Client: The target is a plasmid stabilization protein from Alphaproteobacteria, possibly one domain of it. The site is a mostly helical surface with an adjoining strand.

Target sequence: MTLVTWTETAIDDLQAHAAYIAQFNPYAASRIVRHLFTAGNSLATFPKSGKARSDGTRELAVVHPYILVYDIVEDEVRILRVWHGAQDRG

Starting nanobody: QWQLVESGGGLVQAGGSLRLSCTASGFTSRIIQTGWYRQTAGNEREWVAFIFSNGNTYYADSVKGRFTISRDNAKNTVYLQMNSLKPEDTAVYYCAALVLRRQFSEHWGQGTPVTVSS

A model of the two together, with the target as the first chain:
């Protein structure tokens, strides 16, 4: 199995999204945290399941509207960011 | 060995207070979120409160204003201060932690029973 790791930036992104949701629905915020981590773990088995990007990263959009941005280096999937799909991704 | 241990449960009269503790031992890694859940016989576990590593706290509507979650990092302990207890708060209380070491994992305590009598 491929190792999946989360960068500090990705964890900060996830916590910021959870904090925003929690203003409206704290239980939903907790559920989204668990779902995003579970989705990230799935990349240990299916590292290429996300859509390839032109910059060499990949994006996994299984927890709408959130997107995991990751790359694959050697035997490691590195989750780099957690984007909200309705926001400008630059 | 990874271990979460709840304590502080017991029998209390309605209107009373209890403080539950959830102590993490064997963890040398980052705890992202700690939460309290409760369960009565024959029902699904119900979320009660969360505290995130950044200090933000969140509560189920049924406990807002009565329960407070807090963390003491020096003791690796998360507390649930339960005030103005009602008979409907009777349940087994569980803590759970979302932990990042090399990979993300979820850990659960064994549960501490709380009984609130009228």
């Amino acid at each position: 199995m491929t190792l999946v790791t989360w960068t500090e930036t990705a964890i900060d992104d996830l916590q910021a999204h959870a904090a925003y949701i929690a203003q409206f629905n704290p239980y939903a915020a907790s559920r989204i945290v668990r779902h995003l981590f579970t989705a990230g773990n799935s990349l240990a088995t299916f590292p290429k399941s996300g859509k390839a990007r032109s910059d060499g990263t990949r994006e996994l959009a299984v927890v709408h509207p959130y997107i995991l941005v990751y790359d694959i280096v050697e035997d490691e999937v590195r989750i780099l960011r957690v984007w909200h799909g309705a926001q400008d991704r630059g | 060995q990874w271990q979460l241990v709840e304590s502080g449960g017991g029998l209390v009269q309605a209107g009373g207070s209890l403080r539950l503790s959830c102590t993490a031992s064997g963890f040398t890694s980052r705890i992202i979120q700690t939460g309290w859940y409760r369960q009565t016989a024959g029902n699904e576990r119900e979320w009660v409160a969360f505290i995130f590593s950044n200090g933000n706290t969140y509560y189920a509507d049924s406990v807002k204003g009565r329960f407070t979650i807090s963390r003491d990092n020096a003791k690796n302990t998360v507390y649930l201060q339960m005030n103005s207890l009602k008979p409907e708060d009777t349940a087994v209380y569980y803590c759970a932690a979302l932990v990042l070491r090399r990979q993300f994992s979820e850990h659960w305590g064994q549960g501490t029973p709380v009984t609130v009598s009228s």

Consultant: All structures and effects here come from computation, not experiment. Numbering runs sequentially along each chain, with no antibody scheme. Each variant is compared with the baseline, the best design so far.

Client: In the binder's CDR1, Gln33 grazes target Ser30 and Val33. What does Q33Y do?

Consultant: It is predicted to destabilize the complex, and no reliable pose emerges. The ring may be too bulky here.

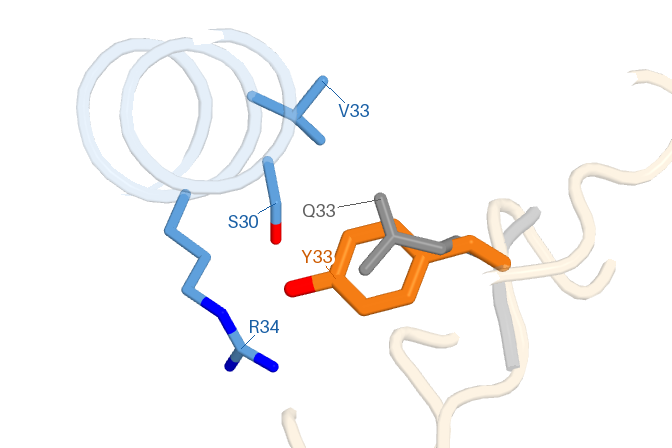
Q33Y overlaid on the baseline pose near target Ser30, Val33 and Arg34, with the old side chain gray, the new orange and the target blue. Throughout, dashed lines are the polar contacts of just the one model drawn; the text follows the consensus of the predictions, so the two can differ.

Client: What about Q103W with F104P in CDR3? Gln103 brushes target Thr2, and Phe104 rests against target Phe37.

Consultant: Computed binding goes down, and the binder's placement is uncertain. Proline removes an aromatic ring and constrains the loop, but either substitution could be responsible.

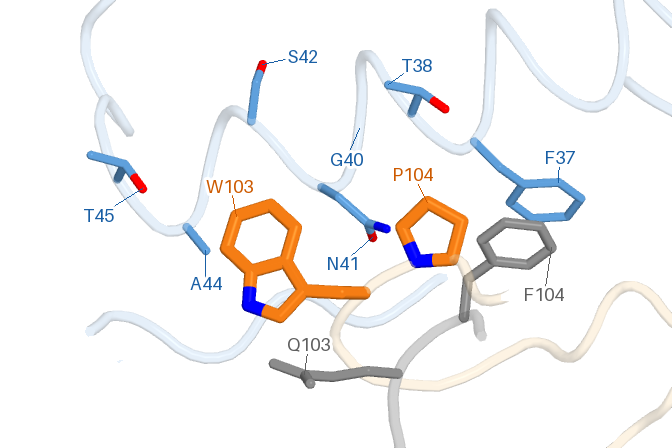
Q103W and F104P overlaid on the baseline pose near target Phe37 and Asn41.

Client: And Q103L alone, at that light contact with target Thr2?

Consultant: This is a better predicted binder and becomes the baseline. Leu103 lies against target Asn41, and binder Arg30 gains contact with target Ile11. A moderately sized nonpolar side chain seems to settle better here.

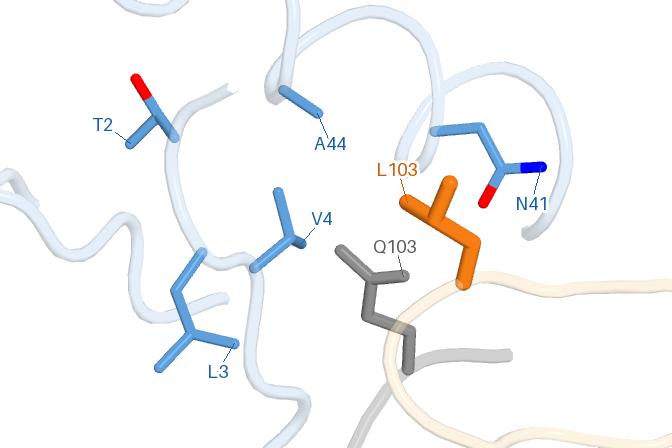
Q103L near target Thr2, Val4 and Asn41.

Client: Phe104 now touches target Arg34 and Phe37, and its backbone hydrogen-bonds to target Asn41. How does F104W fare?

Consultant: The predicted effect is negative, with no dependable pose. The larger indole may not fit the space phenylalanine occupies.

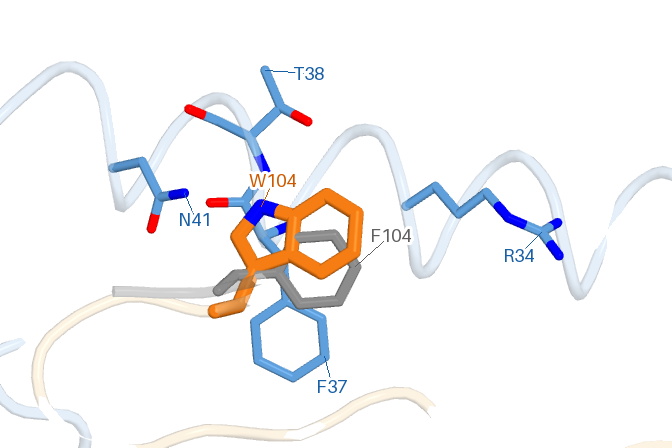
F104W near target Arg34, Phe37 and Asn41.

Client: Take Q33E with R102G. Gln33 skims target Ser30, while Arg102 skims target Leu3 and Val4.

Consultant: Computed binding goes up, and both are kept. Glu33 hydrogen-bonds to target Ser30, Gly102 grazes target Val4 and Trp6, and binder Phe52 and Leu103 gain packing against target Val33 and Val4, respectively. A carboxylate suits serine's hydroxyl, and glycine may let the loop settle, but their contributions cannot be separated.

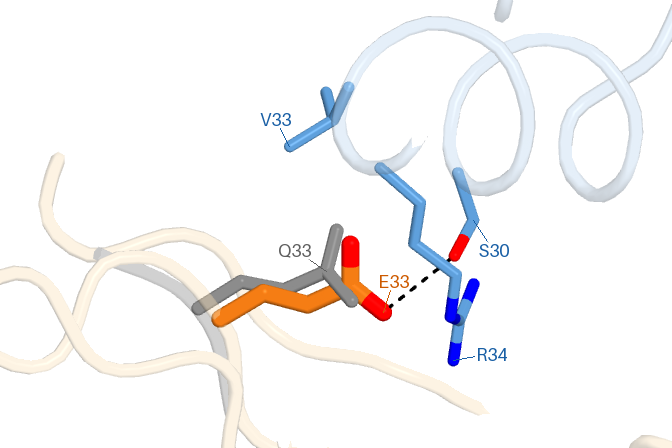
Q33E near target Ser30, Val33 and Arg34.

Client: What of R30N with E106Y? Arg30 forms a salt bridge with target Glu8 and touches Ile11 there; Glu106 pairs with target Arg34.

Consultant: They are predicted to weaken binding greatly, leaving no trustworthy pose. Neutral side chains cannot keep either salt bridge, which is a likely cause.

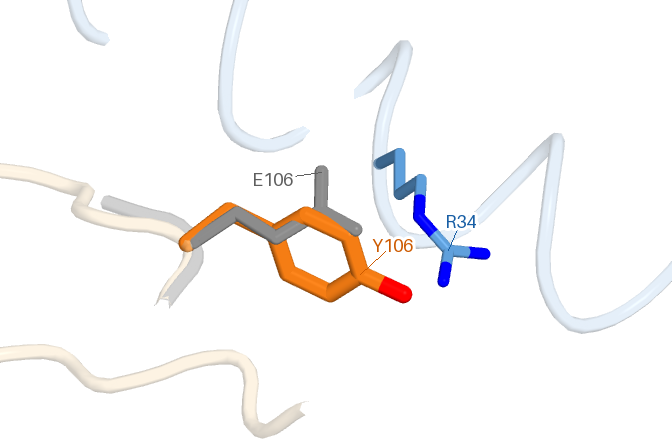
E106Y overlaid on the baseline pose near target Arg34.

Client: And Y59W with L103Y? Tyr59 in CDR2 has no lasting contact, while Leu103 sits against target Val4 and Asn41.

Consultant: This is a much poorer predicted binder. Trp59 brushes target Pro26, and Tyr103 keeps target Asn41 but loses Val4, perhaps fitting less well than leucine. New contacts from binder Glu33 to target Arg34 and binder Asn54 to target Gln15 do not compensate.

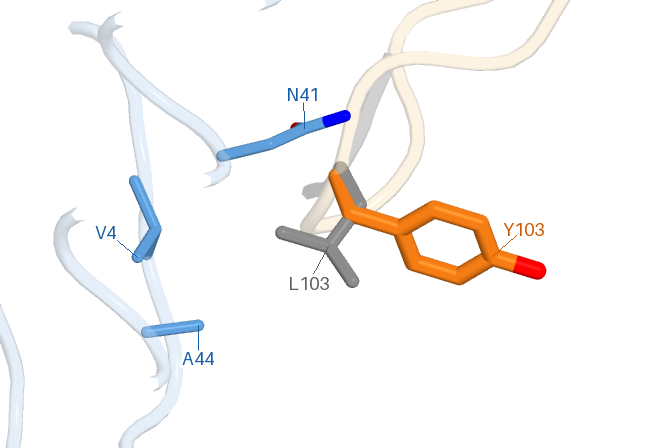
L103Y near target Val4, Asn41 and Ala44.

Client: What if L103P alone replaces that leucine against target Val4 and Asn41?

Consultant: Computed binding goes down sharply. Proline hardly reaches either residue, although binder Glu33 gains a salt bridge with target Arg34. Leucine's reach and freer backbone probably both matter.

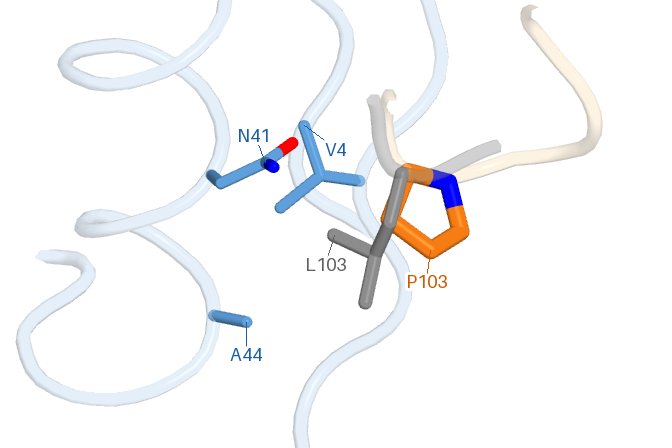
L103P near target Val4, Asn41 and Ala44.

Client: How about Y59R, where the tyrosine has no regular partner?

Consultant: Predicted binding is essentially unchanged, so the baseline stays. Arginine finds no partner either, suggesting this position lies outside the working interface.

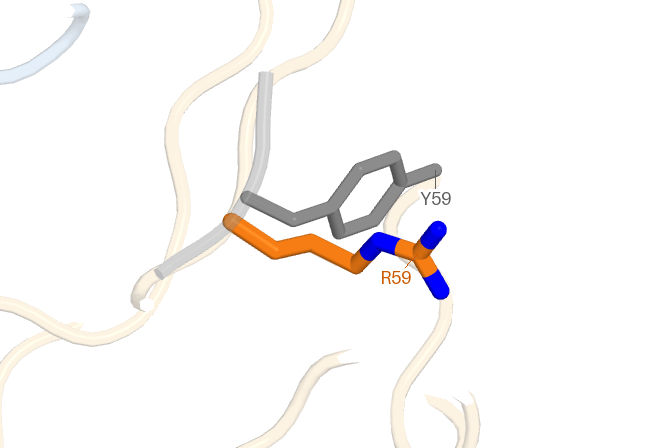
Y59R, with no target residue close enough to draw.

Client: Leu98 in CDR3 leans on target Arg34. What does L98I do?

Consultant: It is predicted to destabilize the complex. Ile98 touches target Arg34 and Phe37, binder Glu33 pairs with that arginine, and binder Phe104 trades packing against it for target Asn41. Branching nearer the backbone may disturb the neighbors, though the contacts give no clear explanation.

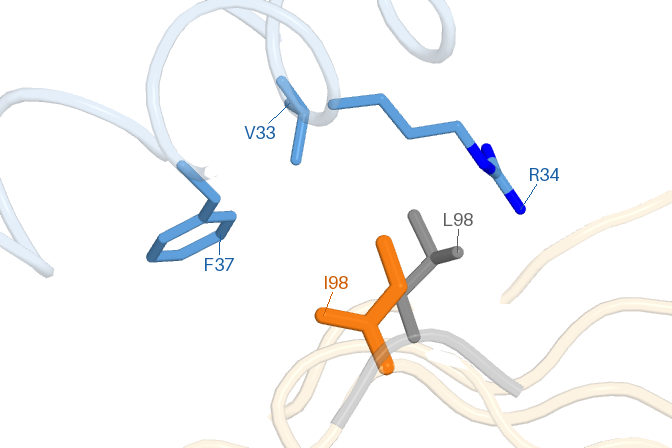
L98I near target Val33, Arg34 and Phe37.

Client: Consider E33Y with E106S. Glu33 hydrogen-bonds to target Ser30, and Glu106 forms its salt bridge with target Arg34.

Consultant: The predicted effect is strongly negative, and the pose is unresolved. Removing both negative charges near the arginine is a plausible cause, as is tyrosine's bulk.

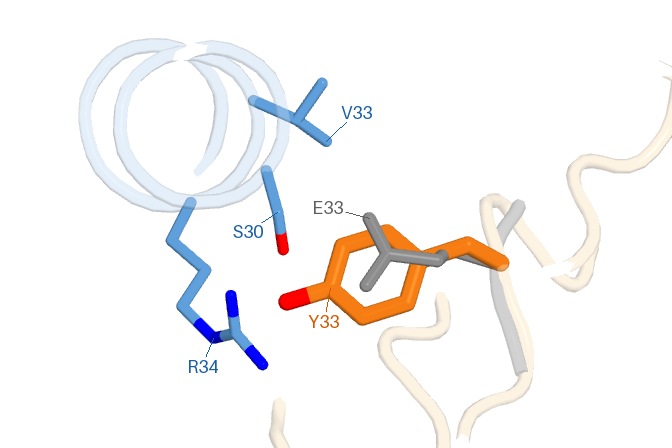
E33Y overlaid on the baseline pose near target Ser30, Val33 and Arg34.

Client: And F52W with R101S? Phe52 in CDR2 contacts target Ala18 and Val33; Arg101 has no persistent contact.

Consultant: The pair is predicted to stabilize the complex and joins the baseline. Trp52 spreads over target Ala18, Ala19, Ala22 and Ala29, while Ser101 stays unengaged. Binder Tyr37 and Glu106 gain packing against target Tyr27 and Arg34, respectively. Small alanines plausibly leave room for a broad ring, though no variant isolates its effect.

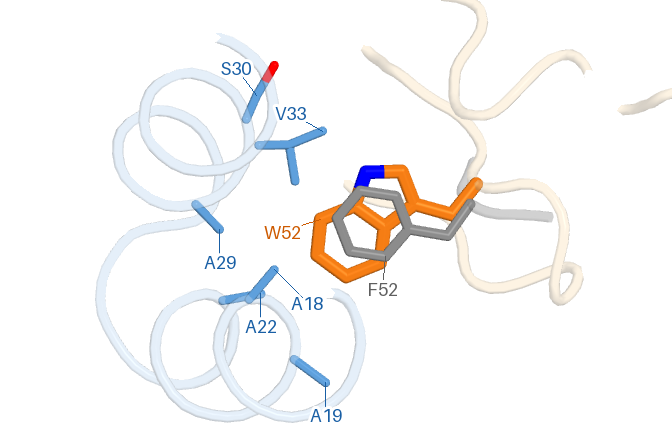
F52W near target Ala18, Ala19, Ala22 and Ala29.

Client: What about E33S with L98F, changing the partners of target Ser30 and Arg34?

Consultant: Computed binding goes far down. Ser33 loses the hydrogen bond, and Phe98 contacts target Val33 instead of Arg34. Binder Tyr37 loses target Tyr27 and Arg34, and Trp52 loses target Ala22. Serine may be too short, and phenylalanine large enough to shift the interface.

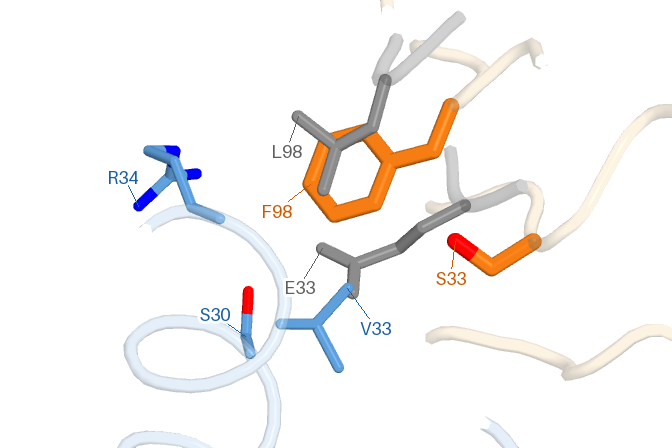
E33S and L98F near target Ser30, Val33 and Arg34.

Client: And E33H with W52V? Glu33 bonds to target Ser30, and Trp52 covers the target's alanine patch.

Consultant: They are predicted to destabilize the complex severely, with no reliable placement. Valine probably covers too little of the patch, and histidine lacks glutamate's negative charge.

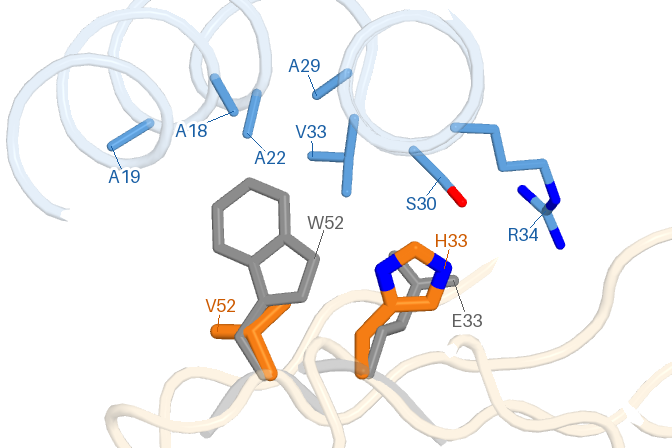
E33H and W52V overlaid on the baseline pose near target Ala18, Ala22 and Ser30.

Client: How do L98E and L100F fare together? Leu98 meets target Arg34, and Leu100 nestles among target Trp6, Ile11 and Phe37.

Consultant: The variant is a far poorer predicted binder, and its pose is uncertain. Burying glutamate may be costly even beside arginine, or phenylalanine may crowd the hydrophobic cluster.

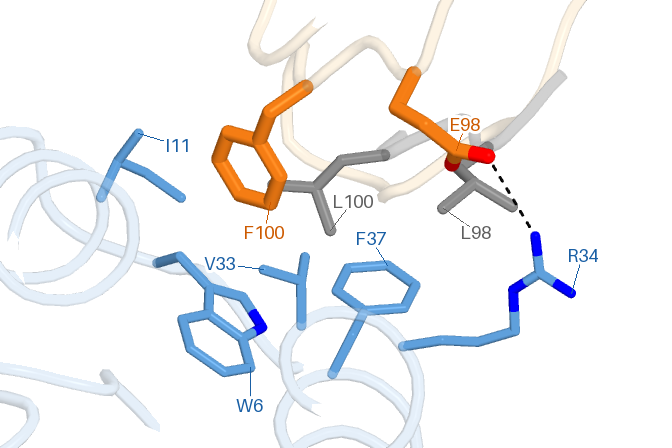
L98E and L100F near target Trp6, Ile11, Arg34 and Phe37.

Client: What of Y58F with L98I? Tyr58 lies against target Ala22 and Pro26, and Leu98 against target Arg34.

Consultant: They are predicted to weaken binding markedly. Both positions keep their partners, while binder Tyr37 loses target Tyr27, which hardly explains so large a drop. L98I is unfavorable alone on an earlier baseline, so the missing hydroxyl is not necessarily to blame.

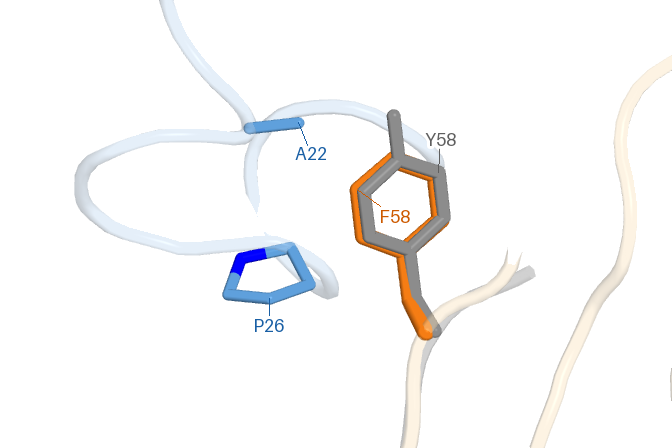
Y58F near target Ala22 and Pro26.

Client: Ser29 in CDR1 makes no consistent contact. What happens with S29G?

Consultant: The predicted effect is neutral, and serine stays. Glycine also leaves the target alone, which probably explains it.

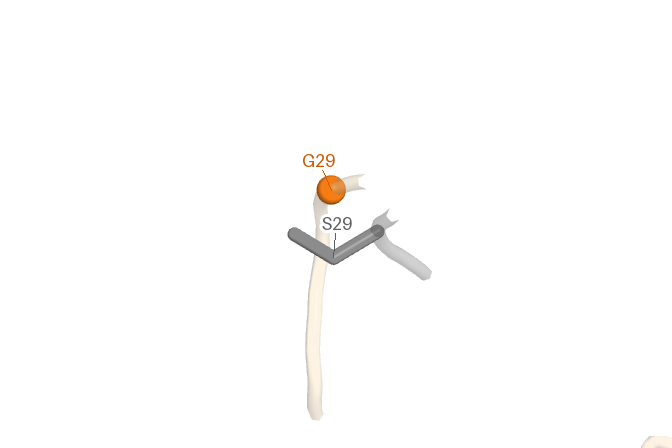
S29G, with no target residue close enough to draw.

Client: And R30K with I32Y? Arg30 engages target Glu8 and Ile11, while Ile32 touches target Phe37.

Consultant: Computed binding stays about level, so neither is kept. Tyr32 retains target Phe37, but Lys30 disengages. Binder Ser53 loses its hydrogen bond to target Gln15, and Leu100 loses target Ile11, while Trp52 gains target Gln15. New packing may offset the losses.

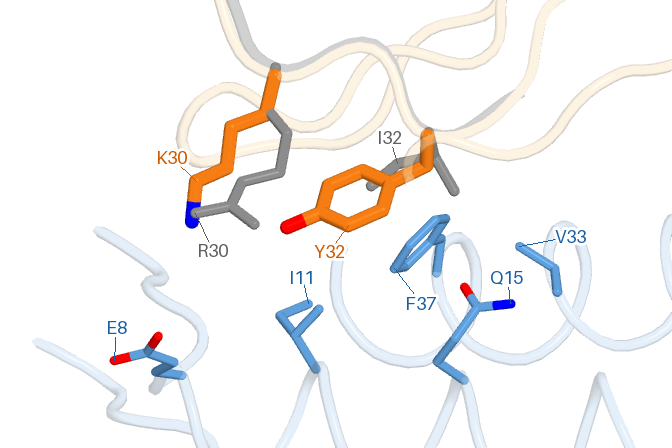
R30K and I32Y near target Glu8, Ile11, Gln15 and Phe37.

Client: Which design is best overall?

Consultant: The one carrying Q33E, F52W, R101S, R102G and Q103L. It is a far better predicted binder than the start, with a confidently modelled interface.

Final sequence: QWQLVESGGGLVQAGGSLRLSCTASGFTSRIIETGWYRQTAGNEREWVAFIWSNGNTYYADSVKGRFTISRDNAKNTVYLQMNSLKPEDTAVYYCAALVLSGLFSEHWGQGTPVTVSS

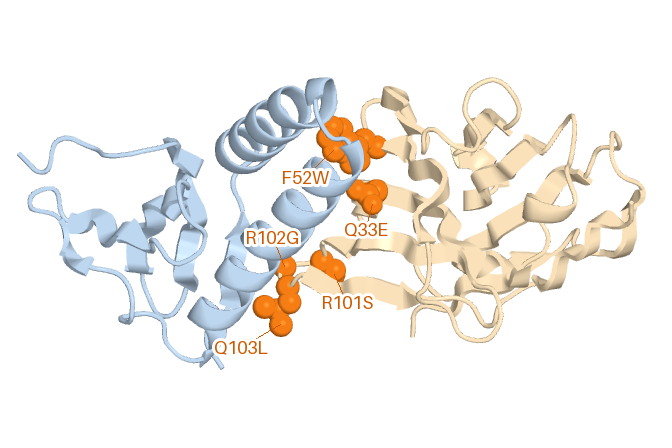
The final complex, with the target pale blue, the binder pale orange and side chains that differ from the start as orange spheres.

Client: So what does this target want from a binder?

Consultant: The predictions favor nonpolar side chains sized to each patch: Trp52 over the target's alanines, Leu100 among target Trp6, Ile11 and Phe37, Leu103 against target Val4 and Asn41, and Phe104 on target Arg34 and Phe37. Binder Trp47, Phe50 and Tyr58 supply aromatic packing around target Pro26.

They also favor surrounding target Arg34 with Glu106's charge, Tyr37's hydrogen bond and Leu98's packing, while Glu33 bonds to target Ser30. Binder positions 29 and 59 seem more tolerant, and the loss of Arg30's salt bridge can apparently be offset.

They argue against rings at binder position 33, tryptophan at 104, proline at 103 and replacing Leu98. From paired substitutions only, they also disfavor shrinking Trp52, removing Glu106's charge, and aromatic side chains at 100 or 103.